A binder for this site on large ribosomal subunit protein uL13, from a Candidatus Woesearchaeota archaeon, faces a mostly helical surface where greasy leucine, methionine and valine side chains lie among lysines and arginines. It has to cover the nonpolar patches while accommodating the positive charges beside them.

Target sequence: MVTIDATGLIAGRLASYAAKQALLGKTVMIINAEKAVISGDVRRTINEAKYKKFVRGVPRKGPYYSKMPDRYLRRIIRGMLPKTVRGRTAFGRIKCFIGTPAEIGGEAITLPEANASKLPNLQRITIGKLCTELGGKHYG

Starting antibody Fv: VH: EVQLVESGGGLVKPGGSLKLSCAASGFTFSLHTMSWVRQSPEKRLEWVAEVGTDGNSTYYPDTLTGRFTISRDNAKNTLYLEMTSLRSEDTAMYYCASLQLEDGYWGQGTLVTVSA VL: DIVMTQSPSSLAVSVGEKVTMSCRSSQSVDYKKLDITELAWFQQKPGQSPKMLIYWASKRTSGVPDRFTGSGSGTDFTLTISSVQAEDLAVYYCKQEYKDYTFGGGTKLEIK

The predicted pose of the binder on its target:
Amino acid sequence: MVTIDATGLIAGRLASYAAKQALLGKTVMIINAEKAVISGDVRRTINEAKYKKFVRGVPRKGPYYSKMPDRYLRRIIRGMLPKTVRGRTAFGRIKCFIGTPAEIGGEAITLPEANASKLPNLQRITIGKLCTELGGKHYG
Amino acid sequence: EVQLVESGGGLVKPGGSLKLSCAASGFTFSLHTMSWVRQSPEKRLEWVAEVGTDGNSTYYPDTLTGRFTISRDNAKNTLYLEMTSLRSEDTAMYYCASLQLEDGYWGQGTLVTVSA
Amino acid sequence: DIVMTQSPSSLAVSVGEKVTMSCRSSQSVDYKKLDITELAWFQQKPGQSPKMLIYWASKRTSGVPDRFTGSGSGTDFTLTISSVQAEDLAVYYCKQEYKDYTFGGGTKLEIK
Repeated sequence: MVTIDATGLIAGRLASYAAKQALLGKTVMIINAEKAVISGDVRRTINEAKYKKFVRGVPRKGPYYSKMPDRYLRRIIRGMLPKTVRGRTAFGRIKCFIGTPAEIGGEAITLPEANASKLPNLQRITIGKLCTELGGKHYG
Repeated sequence: EVQLVESGGGLVKPGGSLKLSCAASGFTFSLHTMSWVRQSPEKRLEWVAEVGTDGNSTYYPDTLTGRFTISRDNAKNTLYLEMTSLRSEDTAMYYCASLQLEDGYWGQGTLVTVSA
Repeated sequence: DIVMTQSPSSLAVSVGEKVTMSCRSSQSVDYKKLDITELAWFQQKPGQSPKMLIYWASKRTSGVPDRFTGSGSGTDFTLTISSVQAEDLAVYYCKQEYKDYTFGGGTKLEIK
């Protein structure tokens, strides 16, 4: 089992690492999912996320999970996994959390290679702020 | 410690049926994709079935069309293989396995012999 | 329907010698989205079930001595034992996991 603190981590790089660990068979726990960042132009990122929410032009037609930071990050990870029984099983090993659950956070690791300090500019938005833009609760 | 213990093998006539079981312990069974792999008398290894963690997704090689059924009972930590219409080429040691890349677990196998 | 072909089918060497065996797949087993190669090597000692040595073409599983080295990508793969020990007597199998999980026919290693 591996527990990752998502704070300040680039969501795509975090997701690639988590997918690989899950394919190895490890249970992957990701805490502070709202504090992961998506790199790139903030307005474009928000507009793309809003487009993904629409089904037949009706906002919030699907489940609420796309405006919840833990489910948003988990769905990014789903996109990294192969579309097979093995990939689906690996996806079931991934659990994401908002904040730090009391029983999990004591042994969390960080991923230096995924840290947002590696980005060439300051264009980024946290998943928490992105989900607030999608109509979700304020997560920090 | 991890243990996978197969049972239910034996001698069966062509056209017969067997149901193999695999008792799992020492790990969280419900989080593992489980597989059956067989080894012929000529030592050839062949994957024969896989089931996802919740039992709802099953996968088989095209060559084993419709004769084998994999299932699991997560409450009992048990994996099953139901084999029907058995043929002499199904004679093999049948292994229960969790084929995870870093911590692959294999049982000791149960022998199935199909002979007139 | 990925066919895995291993060579040689058997070989015999003395303790301390270097051994190289090959595995070829009929198509690429690279999963490019994660930059991984879905190829594993297994060791089966006499009377035992198989044991994984190498995953993702080149990564050793825990507890596997560093004399075992996997290499290759795409369709051509090699397992090398840099200094063979008596306990390495086994049949070695490659296995692809890209589609339908298929095994090679094995390479039997004997110790003179």

HC and LC mark the binder's heavy and light chains, each numbered sequentially, and residues without a prefix belong to the target. All structures and outcomes here come from computational prediction, not measurement.

The first step is LC Lys33His in CDR-L1, where the lysine hydrogen-bonds to the backbone of Gly79 and rests against Met80. The variant ranks far worse than the start. No reliable binding pose emerges, perhaps because the shorter, stiffer histidine cannot both lie along the methionine and reach the backbone.

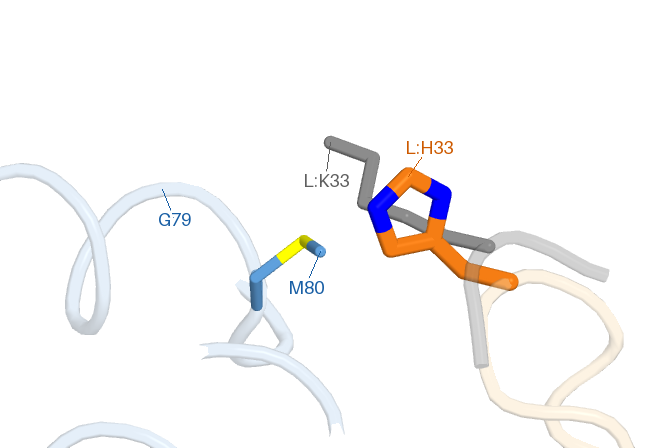
LC Lys33His beside Gly79 and Met80, with the old side chain gray, the new one orange and target residues blue. These views use one predicted model apiece and draw its polar contacts as dashes; only those that persist from model to model count as bonds in the text.

LC Glu97Asp shortens a CDR-L3 acid that only grazes Arg86. Predicted affinity increases, and this becomes the running best. The aspartate makes a hydrogen bond with Arg86 involving the backbone. Removing one methylene probably seats the residue better against the arginine while keeping the complementary charge.

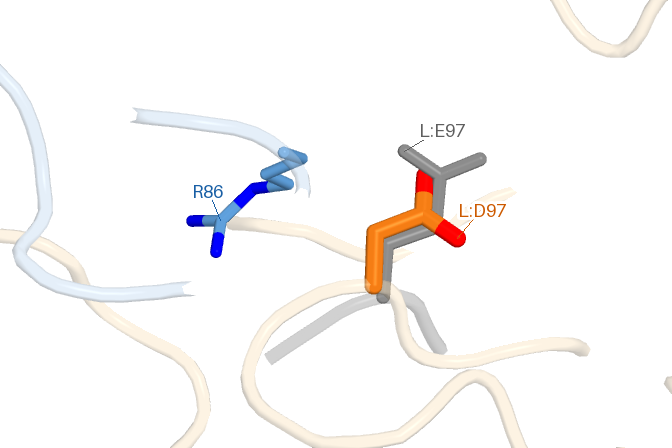
LC Glu97Asp with Arg86.

In CDR-L2, LC Trp56Gln replaces an indole that lies against Lys20 and Leu24. Predicted affinity decreases sharply. The complex can no longer be modelled with confidence, which suggests that a flexible amide is a poor substitute for a broad ring over the leucine and the lysine's hydrocarbon stem.

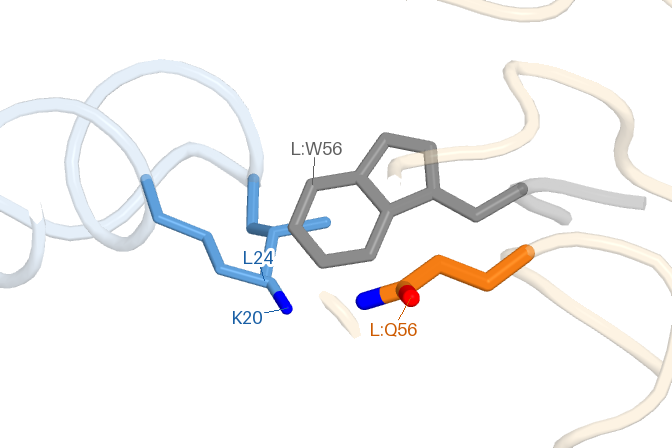
LC Trp56Gln with Lys20 and Leu24.

The next step pairs LC Trp56Tyr, at that same contact with Lys20 and Leu24, with HC Glu50Tyr, whose CDR-H2 glutamate brushes Val85. Together they rank far worse than the running best, and the binding pose is uncertain. Tyrosine may cover too little at LC 56 or crowd HC 50, but the two effects cannot be separated.

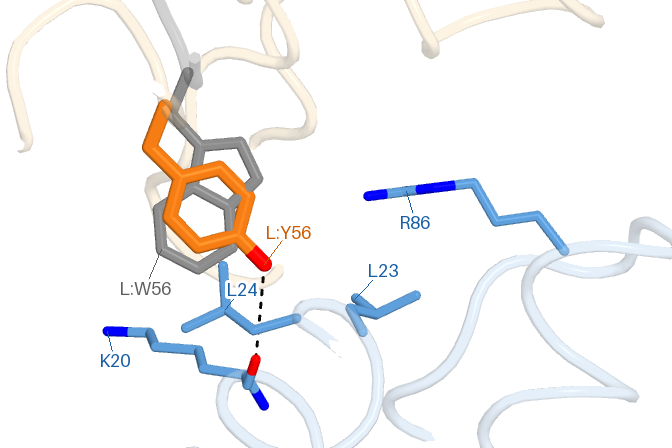
LC Trp56Tyr with Lys20, Leu23, Leu24 and Arg86.

LC Asp30Leu changes a CDR-L1 residue that has no consistent contact with the target. The design ranks better, so the leucine joins LC Asp97 in the running best. It makes no lasting contact either, leaving the gain unexplained, though an effect on the shape of the loop is possible.

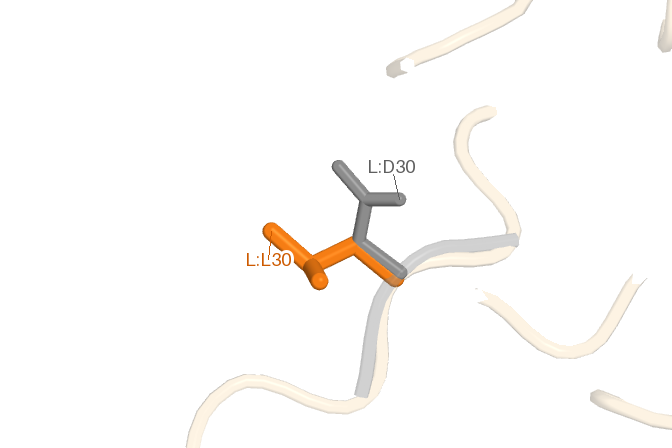
LC Asp30Leu, with no target residue near enough to draw.

HC Thr33Ser removes a methyl group from a CDR-H1 residue that, in the running best, only skims Thr89. Predicted affinity decreases. The serine actually sits more firmly against Thr89, but elsewhere LC Tyr31 loses its contact with Met80. A small shift of the whole binder may outweigh the local gain.

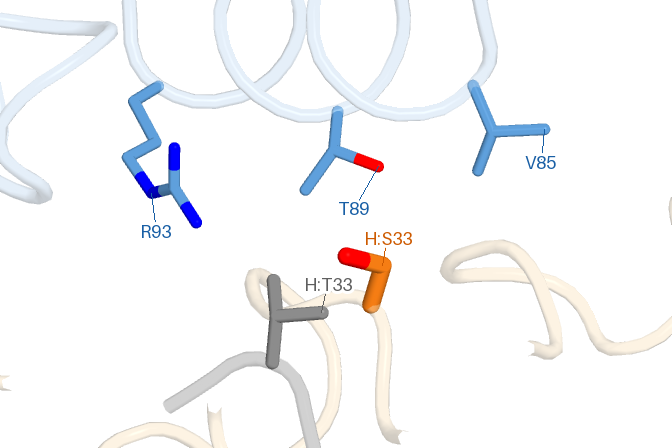
HC Thr33Ser with Val85, Thr89 and Arg93.

LC Lys99Asp reverses a charge in CDR-L3, at a residue without a persistent target contact. This variant ranks far worse. The aspartate finds no partner either, so the contacts offer no explanation. Evidently, added negative charge does not automatically help against a basic site.

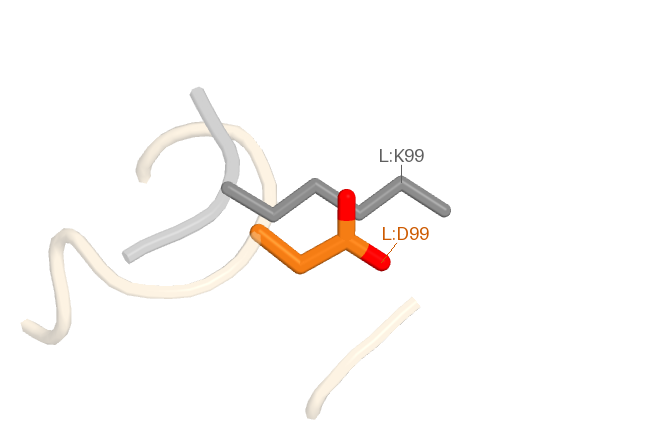
LC Lys99Asp, with no target residue close enough to show.

LC Leu34Asn alters a CDR-L1 leucine that nestles among Ser16, Ala19, Lys20 and Met80 and also has a backbone hydrogen bond with Lys20. The result is a large decrease in predicted affinity, with no dependable pose. Asparagine is similar in size, so the likely cost is placing a polar amide in a largely nonpolar niche.

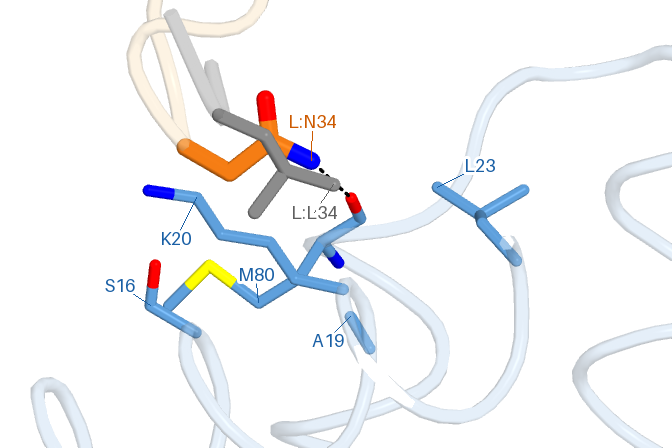
LC Leu34Asn amid Ser16, Ala19, Lys20, Leu23 and Met80.

In CDR-H3, HC Gln100Trp replaces a glutamine that hydrogen-bonds to Arg93 in the running best. It ranks far worse, and the Fv cannot be placed confidently on the target. The indole may simply be too bulky for the space between Arg93 and the Gly25 loop.

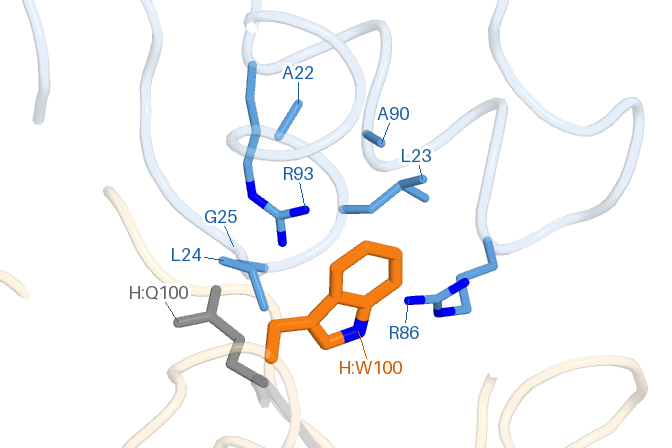
HC Gln100Trp with nearby Leu24, Gly25, Arg86 and Arg93.

HC Gln100Asn shortens that same partner of Arg93 by one carbon. Predicted affinity is essentially unchanged, and the running best keeps glutamine. Asparagine gives up the hydrogen bond and settles against Gly25. That bond therefore seems dispensable, which points to bulk or shape as tryptophan's problem.

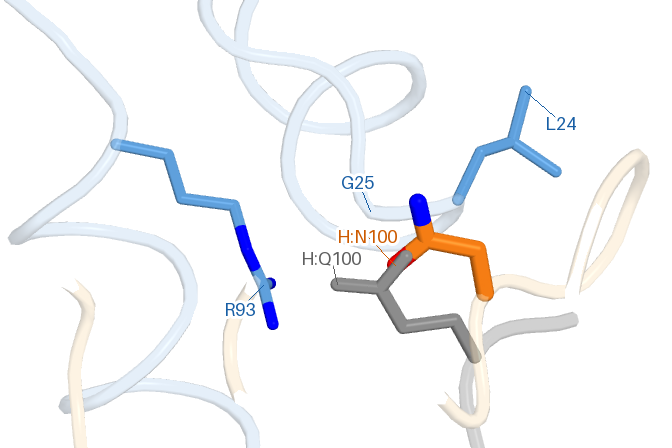
HC Gln100Asn with Leu24, Gly25 and Arg93.

LC Tyr55Gly strips away a framework side chain that leans on Leu24. Predicted affinity decreases steeply, and no convincing pose remains. Losing the ring probably uncovers part of Leu24, and glycine may also loosen the backbone leading into CDR-L2.

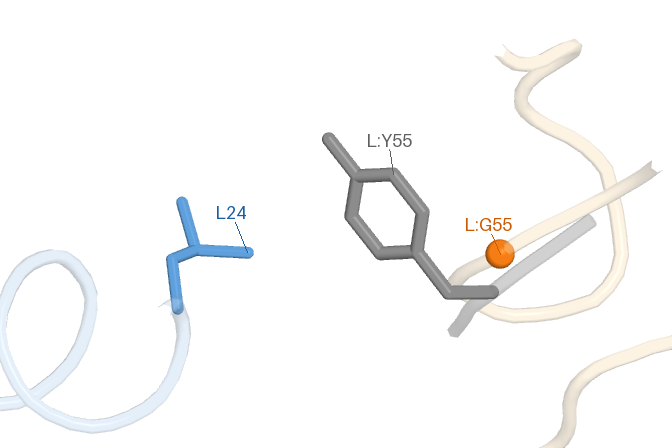
LC Tyr55Gly near Leu24, with the variant laid onto the earlier design's pose.

One step combines HC Ser57Glu, at a CDR-H2 position with no regular target contact, and LC Glu38Met, whose CDR-L1 glutamate by now only glances off Arg86. The pair ranks better, and both mutations enter the running best. LC Met38 lies against Arg86, while HC Glu57 lightly touches Arg88. Elsewhere, HC Tyr59 gains contact with Thr89, LC Tyr101 meets Val85, and HC Leu99 forms a backbone hydrogen bond with Arg86. Methionine may suit the arginine's nonpolar stem, and glutamate may be drawn to Arg88, but neither can be credited alone.

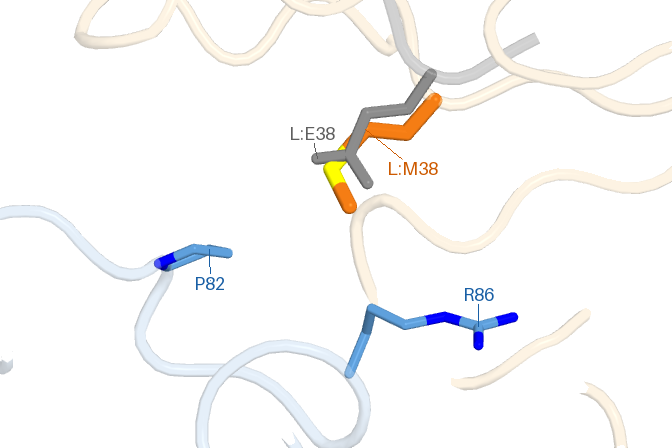
LC Glu38Met with Pro82 and Arg86.

LC Asp97Asn neutralizes an aspartate that now presses against Arg86 and forms a salt bridge with it. The variant ranks far worse. Asparagine keeps no stable contact, HC Trp47 and HC Glu50 part from Val85, and HC Tyr59 leaves Arg88. Since the two side chains are nearly the same shape, charge is the likely difference. With the earlier glutamate result, this suggests the position needs an acid, preferably a short one.

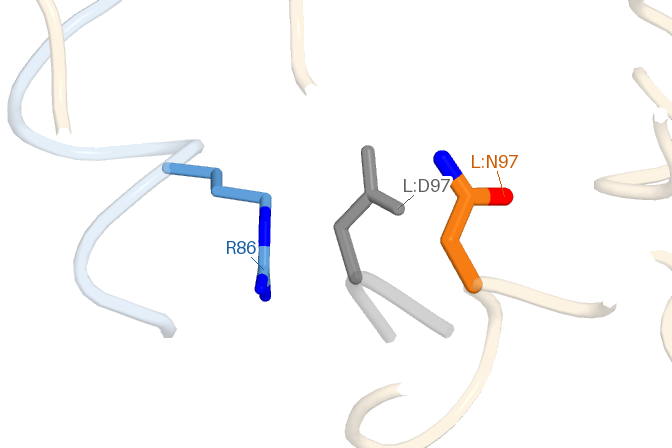
LC Asp97Asn with Arg86.

LC Tyr98Trp and LC Tyr101His change two CDR-L3 rings, the first in marginal contact with Thr84 and the second lying against Val85 and Arg86. Predicted affinity decreases greatly. The tryptophan still only grazes Thr84, and the histidine loses its hold on the target. HC Thr33 switches its hydrogen bond from Arg93 to Thr89, HC Leu31 gains a backbone hydrogen bond with Arg93, and HC Thr53 meets Thr89, while HC Trp47 leaves Val85 and HC Tyr59 leaves Arg88. Losing the cover of LC Tyr101 is a plausible cause, although neither mutation is tested alone.

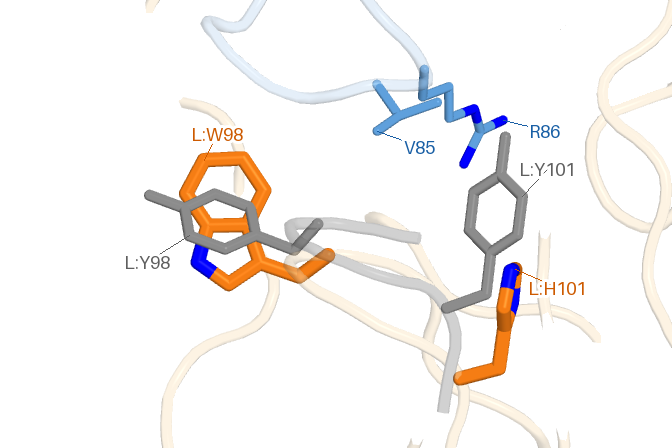
LC Tyr101His and LC Tyr98Trp with Val85 and Arg86.

The best design overall carries LC Asp30Leu, LC Glu38Met, LC Glu97Asp and HC Ser57Glu. It ranks far better than the start, and its interface is predicted with confidence.

Final sequence: VH: EVQLVESGGGLVKPGGSLKLSCAASGFTFSLHTMSWVRQSPEKRLEWVAEVGTDGNETYYPDTLTGRFTISRDNAKNTLYLEMTSLRSEDTAMYYCASLQLEDGYWGQGTLVTVSA VL: DIVMTQSPSSLAVSVGEKVTMSCRSSQSVLYKKLDITMLAWFQQKPGQSPKMLIYWASKRTSGVPDRFTGSGSGTDFTLTISSVQAEDLAVYYCKQDYKDYTFGGGTKLEIK

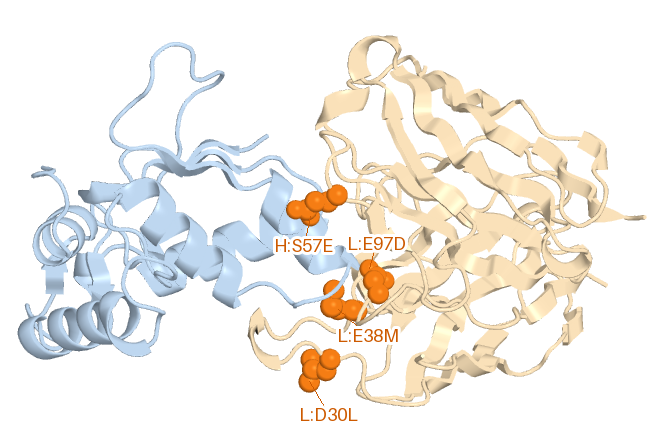
The final complex, with the target pale blue, the binder pale orange and side chains that differ from the start as orange spheres.

The predictions favor a binder that holds three areas. Around Lys20 and Met80, they favor nonpolar LC Leu34 and long LC Lys33, which reaches the Gly79 backbone, with LC Tyr31 alongside. At Leu24, they favor the broad rings of LC Tyr55 and LC Trp56, with an amide of modest size nearby at HC 100. At Val85 and Arg86, they favor the short acid LC Asp97, with LC Met38 and LC Tyr101 against the arginine and HC Trp47, HC Glu50 and HC Tyr59 against the valine. HC Thr33, LC Leu30 and LC Lys99 are also preferred, for less clear reasons. The changes to avoid are smaller or more polar side chains at the hydrophobic contacts, a bulky ring at HC 100, loss of the charge at LC 97, and an acid at LC 99.